User: The target is a DUF7660 domain-containing protein from Enterobacterales.

Target sequence: MKDDFHPPIDLTKSPVRNKEDIVKLINFLANDVRESPNEWQNNDLPRYLEAMASWIEDMDGFYKNINRPEPNIDWAGLADILQAAKVYE

Starting minibinder: SLKVIKEIQKSMSRFYDKLQELKENDAPLEVVLKVIKEQLEIIKNNPNLSKEEKKKLIRQVKVIALLRGFNNAEAFELIDEYLEKVEKQQ

Predicted structure:
Amino acid sequence: MKDDFHPPIDLTKSPVRNKEDIVKLINFLANDVRESPNEWQNNDLPRYLEAMASWIEDMDGFYKNINRPEPNIDWAGLADILQAAKVYE
Amino acid sequence: SLKVIKEIQKSMSRFYDKLQELKENDAPLEVVLKVIKEQLEIIKNNPNLSKEEKKKLIRQVKVIALLRGFNNAEAFELIDEYLEKVEKQQ
């Protein structure tokens, strides 16, 4: 049997800086929930989307707590991505 | 109060930075778990935080651990244990 062990992705050594990085992160997450659903608190689409909305509502407080500037997010772009994902293959 | 808010924010900021240091130095799991537990104890034992404020901060500890690459089962089990301990507080 082929050895399929590999270390977890280390997000602290590969920060998301560009389009390619975010695509890699999203593909990693999709595979991770498929292979390890019990390690996810929010492992179905409605729960995941609700958690995302809750995080967005609270995130300014989080960045204040860790003494980091809040990221500048293009909300219109994010909205397009979320809606396109309903139908795109 | 403002003083309570500033104290907990300093504690969370130090915790965030400490986990980055531990990751960069490839610290052993036992050291990482000790640091996480110390932060959880600070939150749990703060007499000026409501139960709901404590739970929110403990959930943020989980996000910090995730973002700093310490998303292993041992870390998350410890954090979840403290969520339950706080839920049981008076």

Model: Every structure and effect described here comes from a computed assessment of the interface, not from measurement.

User: Is the binder swap L67->I an upgrade over the starting design?

Model: No, it's predicted to be a sideways move. The start has no reliable placement on the target. In the mutant, I67 on helix 3 rests against target F62, but with no clear gain, so the start remains the best design so far.

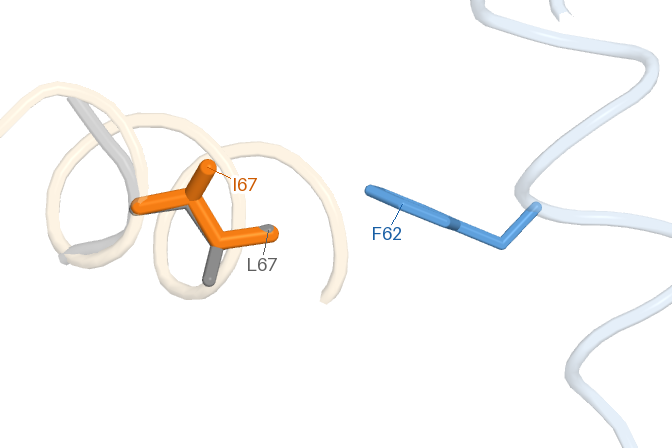
L67->I beside target F62, with the old side chain gray, the new one orange and target residues blue. Dashes in these pictures mark polar contacts in a single prediction; a bond that most other predictions lack is treated as absent in the text.

User: Is binding worse or better with Q60->I, V63->L and R68->Y?

Model: Neither; predicted binding is about the same, so the swaps are dropped. On helix 3, I60 meets target F62 and N65, L63 meets target W55 and F62, and Y68 grazes target T12. Adding hydrophobic groups against these aromatic rings apparently isn't enough.

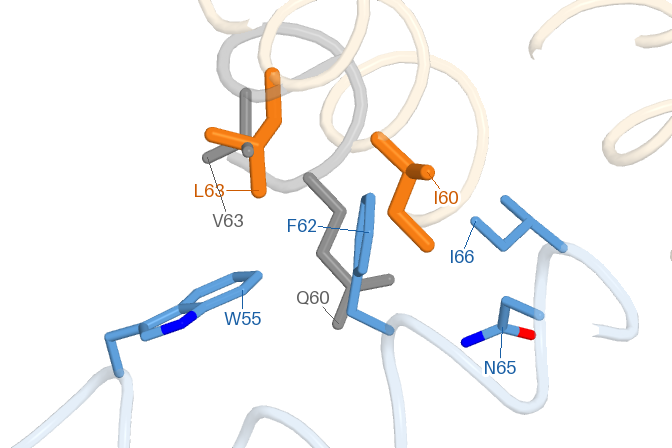
Q60->I and V63->L with target W55, F62, N65 and I66.

User: Do Q20->L, D26->W and Q60->I strengthen the binder's hold?

Model: No, predicted binding gets weaker. Polar side chains on helix 1, a loop and helix 3 become hydrophobic, but neither version docks convincingly, so contacts can't explain the decline.

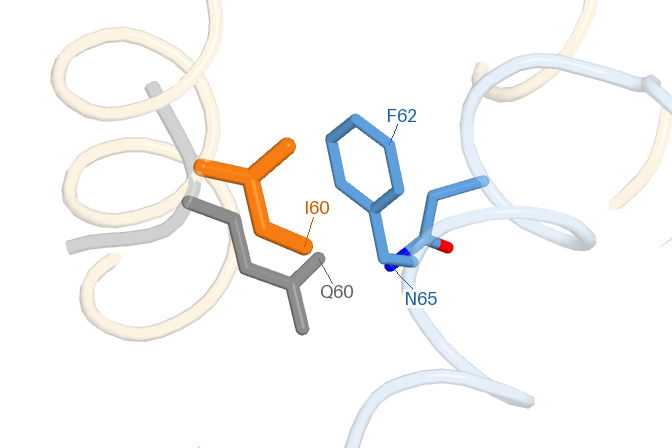
Q60->I with target F62 and N65.

User: True or false: K23->R, L57->F, K62->R and R68->Q change binding very little.

Model: True, as modelled. Binder positions 23 on helix 1 and 62 on helix 3 stay positive, while 57 gains a ring and 68 loses its charge. The binder's placement is still uncertain, and the start is kept.

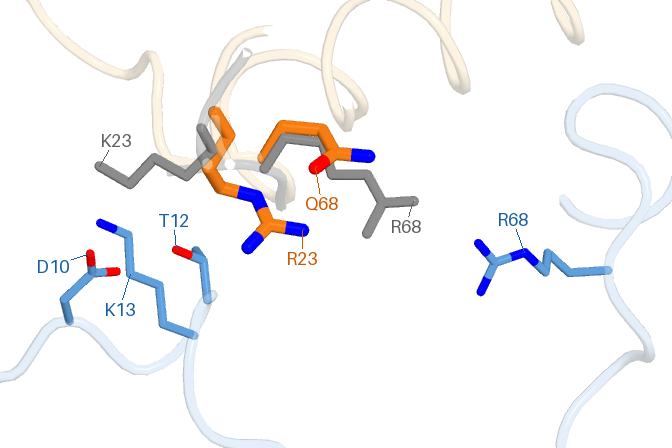
Binder K23->R and R68->Q with target D10, T12, K13 and R68.

User: Characterise the effect of I64->M, R68->F and K85->E.

Model: Neutral: predicted binding is essentially unaltered. Helix 3 gains a flexible methionine and an aromatic ring, and a charge reverses on helix 4. No dependable binding arrangement emerges, and none of these is kept.

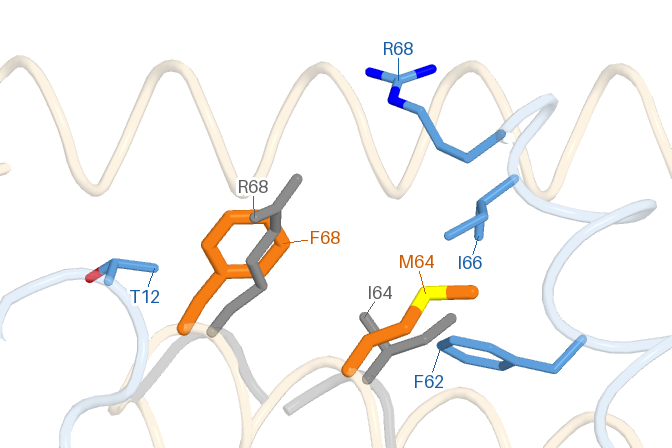
Binder I64->M and R68->F with target T12, F62, I66 and R68.

User: Is the mutant with S13->Y, Y16->M and I64->Y an upgrade?

Model: No, it's a predicted downgrade. Bulky rings arrive at 13 on helix 1 and 64 on helix 3, while 16 loses its ring. Without a trustworthy docked structure, the cause stays open.

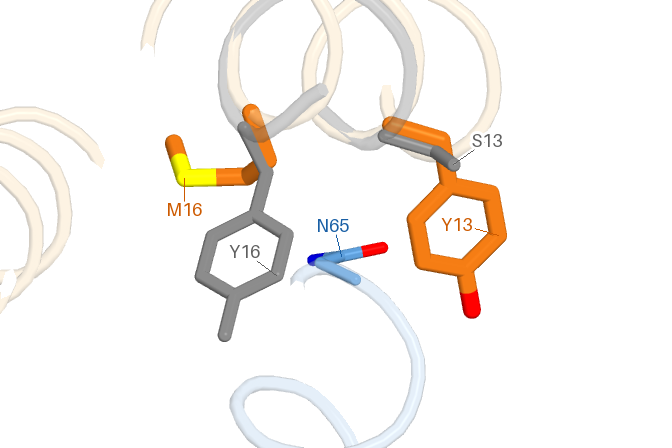
S13->Y and Y16->M near target N65, with the old binder laid onto the new pose.

User: Is binding worse or better with M12->N, Y16->L and K23->R?

Model: Worse, by prediction, so the start still stands. Helix 1 trades a hydrophobic methionine for an amide, a ring for a branched chain, and one positive residue for another. Its contacts are too uncertain to supply a reason.

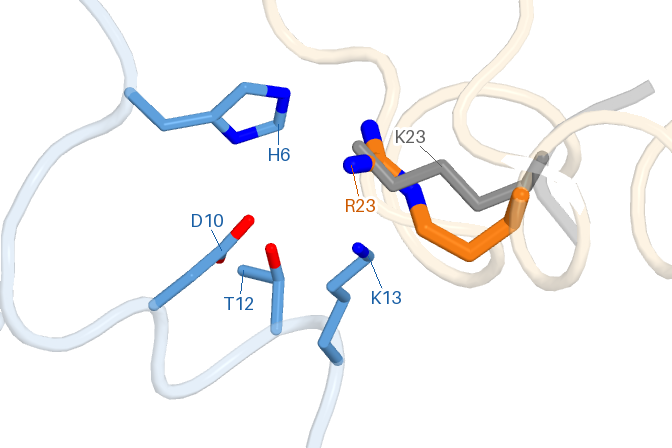
K23->R with target H6, D10, T12 and K13.

User: Do N72->S, F76->L and D80->N strengthen the hold on the target?

Model: Yes, they strengthen predicted binding, and this becomes the best design so far. The previously unsettled binder now has a defined position. On helix 4, L76 lies against target E39 and Q41, and N80 hydrogen-bonds to target Q41. Loop residue S72 just brushes target E39. Removing a negative charge near that glutamate may help, and an amide can both donate and accept hydrogen bonds, but no swap can be credited alone.

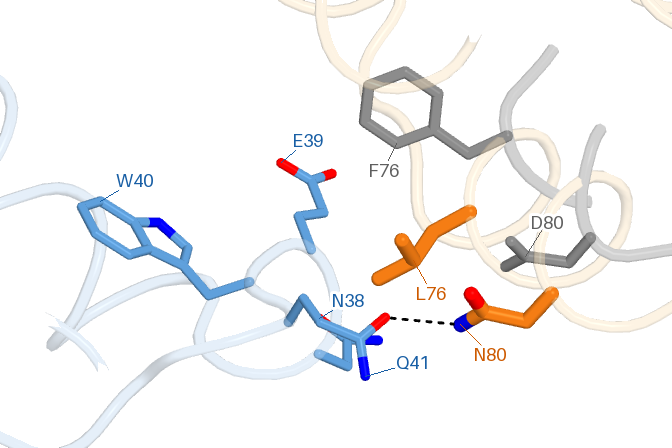
F76->L and D80->N with target N38, E39, W40 and Q41.

User: True or false: compared with the best design so far, I64->A changes binding very little.

Model: False; predicted binding improves, and A64 is carried forward. On helix 3, isoleucine touches target F62 and I66, whereas alanine touches only F62. The smaller side chain plausibly lets the helix sit more comfortably against these bulky residues.

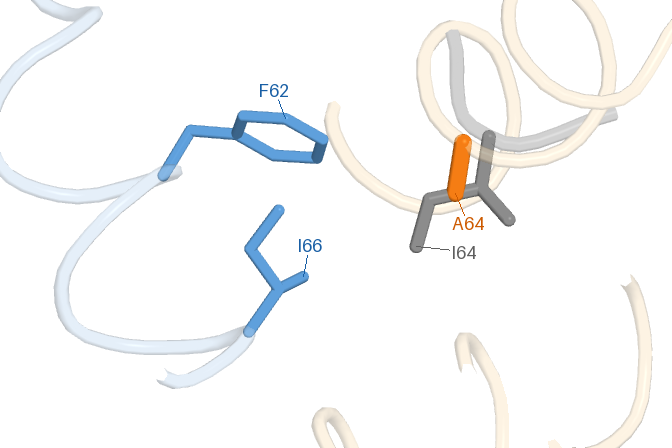
I64->A with target F62 and I66.

User: How would you characterise Y16->Q, A73->H and N80->L?

Model: Very unfavourable: predicted binding suffers greatly. Beforehand, Y16 on helix 1 leans on target I66, while on helix 4, A73 meets target N38 and N80 hydrogen-bonds to target Q41. Afterwards the binder has no reliable placement. Leucine's side chain cannot make that hydrogen bond, though any of the swaps could contribute.

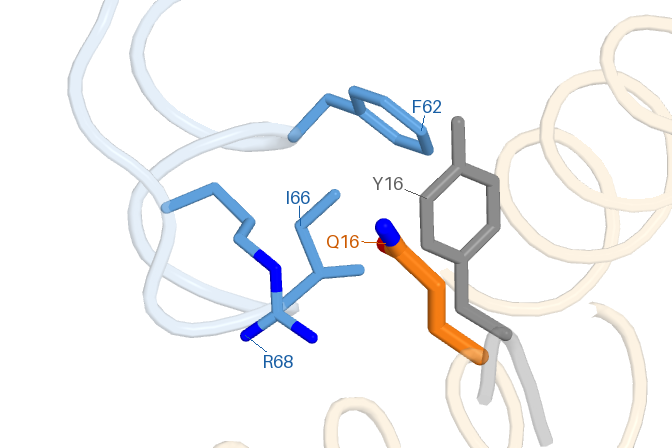
Y16->Q with target F62, I66 and R68.

User: Is K56->R an upgrade over the best design so far?

Model: No, it's a computed downgrade. K56 on helix 3 only skims target D58, and arginine forms a salt bridge with it, but binder A73 loses contact with target N38. The new pairing may pull the binder away from a better overall fit.

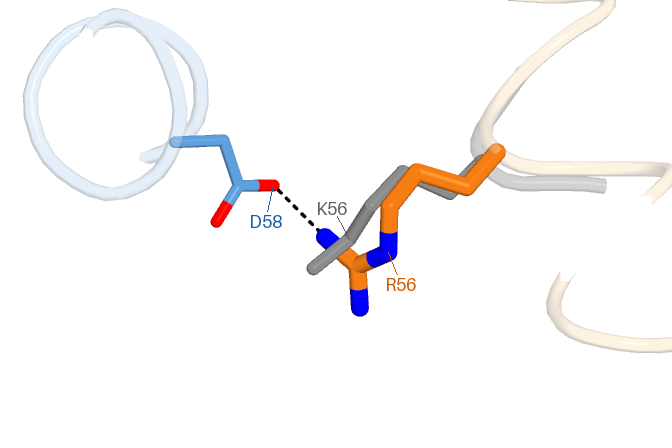
K56->R with target D58.

User: Is binding worse or better with I5->E, K56->G and R68->T?

Model: Better, in the prediction, and all three are kept. Binder R68 on helix 3 sits near the target's own R68, positive against positive. Threonine makes no lasting contact there, and binder Y16 now settles against target R68. Relief of repulsion is a plausible reason, though it isn't isolated, and earlier mutants lacking this charge show no gain in the poorly docked start. G56 gives up a faint touch on target D58, and position 5 on helix 1 has no stable contact either way.

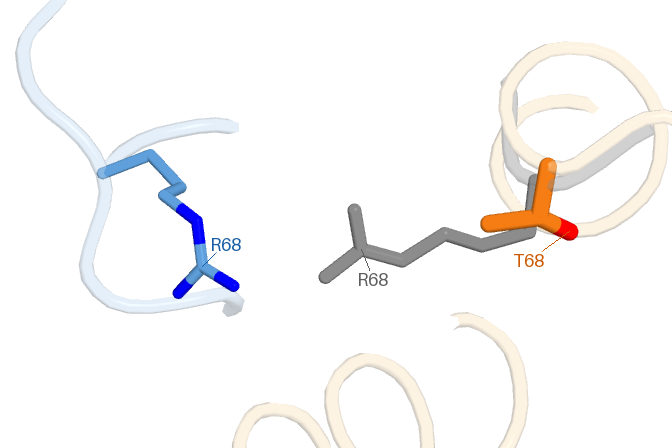
Binder R68->T with target R68.

User: Do L67->I, A73->S and N80->D strengthen the binder's grip?

Model: No, modelled binding gets much weaker. Binder I67 still meets target F62, and S73 brushes target E39 but no longer N38. D80 loses the hydrogen bond to target Q41, the binder shifts, and its N71 loses a hydrogen bond to the backbone of target E39. A negative charge may suit this acidic neighbourhood poorly, but the swaps aren't separated here.

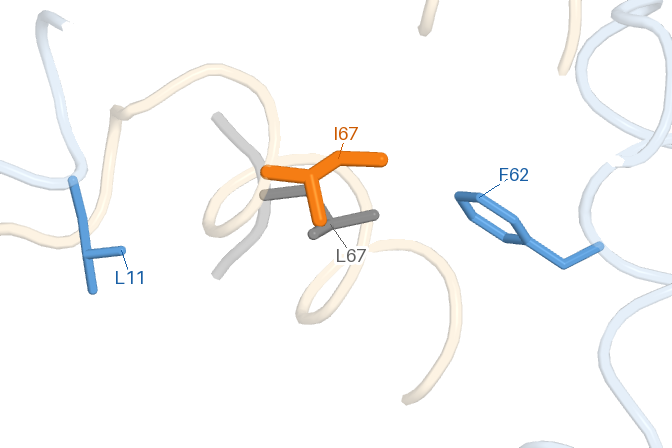
L67->I with target L11 and F62.

User: True or false: R14->E, Q20->I, L66->V and I79->V make very little difference to binding.

Model: False; computed binding improves, making this the best design so far. The contacts don't explain why. Position 20 on helix 1 grazes target R68 before and after, while 14, 66 and 79, on helices 1, 3 and 4, make no persistent contact. Binder N71 even loses its bond to the backbone of target E39, suggesting that bond is dispensable.

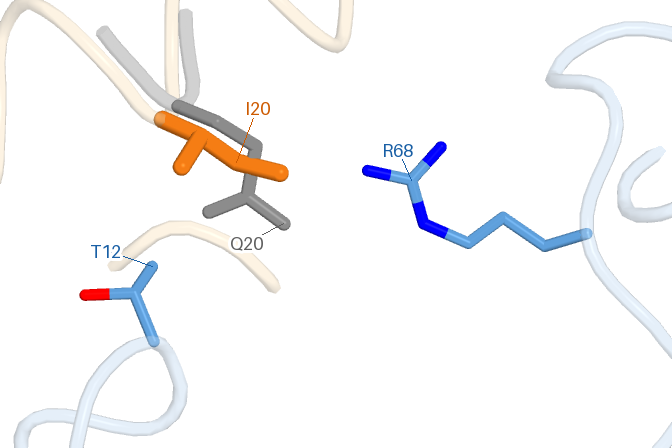
Q20->I with target T12 and R68.

User: Characterise the effect of Y16->S, E24->L, K62->F and L76->R.

Model: Strongly unfavourable: expected binding falls sharply. Binder Y16 spans target F62, I66 and R68, but serine reaches only I66. L24 gives up a slight touch on target K13, and phenylalanine at binder 62 cannot keep lysine's hydrogen bond to target Q41. R76 gains a salt bridge with target E39 and a hydrogen bond to the backbone of target N38, yet loses leucine's packing against target W40 and Q41.

Elsewhere, binder Q9 and I20 pick up target K64 and L11, while binder A73 and N80 let go of target N38 and Q41. The new contacts apparently cannot replace those lost.

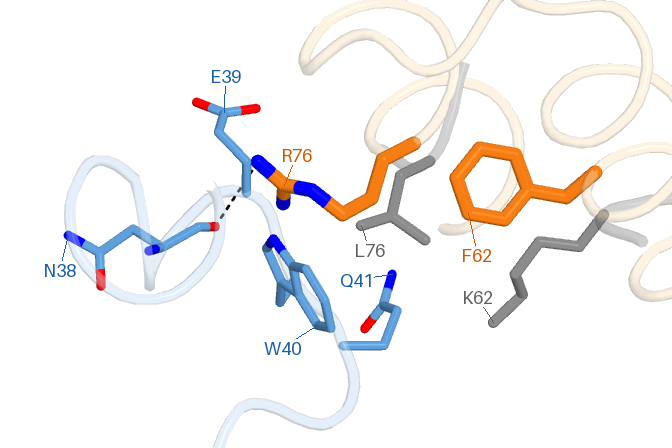
Binder L76->R and K62->F with target N38, E39, W40 and Q41.

User: Is P28->S an upgrade?

Model: No, it's a sideways move in the prediction, so proline stays. Serine should loosen this binder loop, but neither residue steadily touches the target, which may be why little changes.

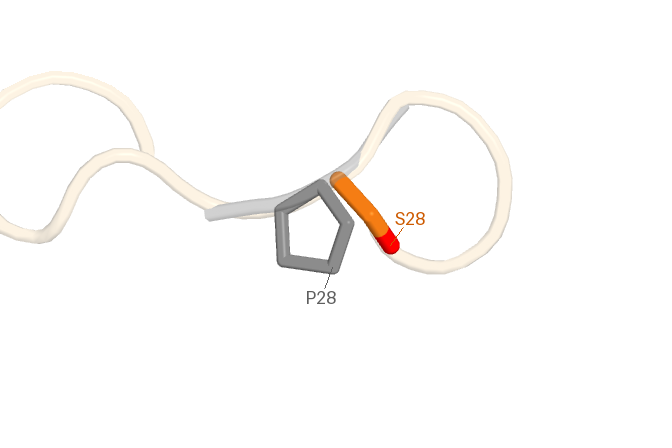
P28->S, with no target residue close enough to be drawn.

User: Is binding worse or better with Q9->S, Q60->N, L67->W and N71->Q?

Model: Far worse, as predicted. On helix 1, S9 replaces light touches on target K64 and N65 with a hydrogen bond to the K64 backbone. On helix 3, the shorter N60 keeps target F62 but loses the hydrogen bond to target N65, and W67 spreads beyond target F62 to W55 and Y63. Loop residue 71 still skims target D32 and E39, adding P8. Meanwhile, binder Y16 loses target F62 and binder A73 loses target N38. Tryptophan may wedge the surfaces apart, though its effect isn't isolated.

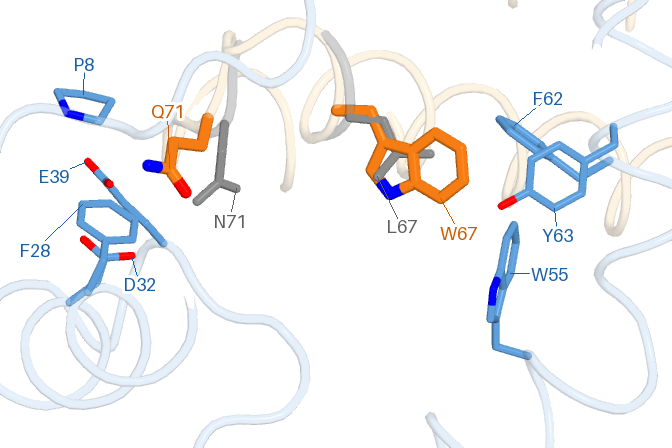
L67->W and N71->Q with target P8, F28, D32, E39, W55, F62 and Y63.

User: Which design is best overall?

Model: The one combining N72->S, F76->L, D80->N, I64->A, I5->E, K56->G, R68->T, R14->E, Q20->I, L66->V and I79->V. Its predicted binding is far better than the start's, and its interface is modelled with confidence.

Final sequence: SLKVEKEIQKSMSEFYDKLIELKENDAPLEVVLKVIKEQLEIIKNNPNLSKEEKKGLIRQVKVAAVLTGFNSAEALELVNEYLEKVEKQQ

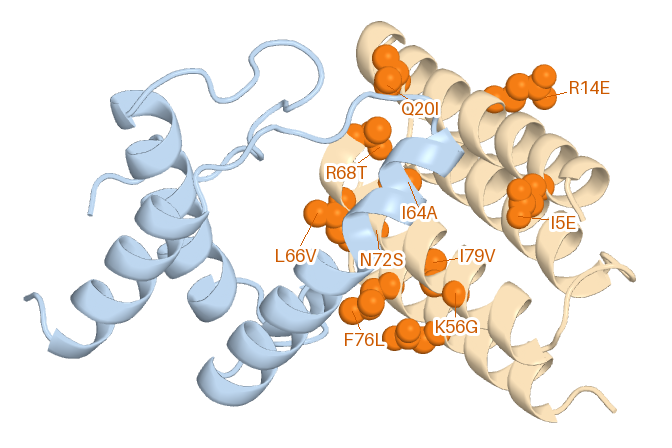
The whole final complex, with the target pale blue, the binder pale orange and side chains that differ from the start as orange spheres.

User: What does this target want from a binder?

Model: The predictions favour modestly sized hydrophobic residues around target F62: binder V63, which also meets target W55, L67, and a small A64, the only swap shown to help by itself. Aromatic binder Y16 covers target F62, I66 and R68, and binder Q60 is long enough to hydrogen-bond to target N65. Along helix 1, M12 and S13 hold target N65 and I66, D17 pairs with target R68, and K23 rests on target T12.

Around target Q41, they favour hydrogen-bond donors at binder K62 and N80, with L76 lying across target E39, W40 and Q41, and a small A73 against target N38.

They disfavour arginine at binder 56. Less certainly, since these swaps come in groups, they also disfavour positive charge at binder 68 or 76, great bulk at 64 or 67, and replacing Y16 or N80. Preserving both patches generally fares better in these predictions than adding a salt bridge or hydrogen bond at their expense.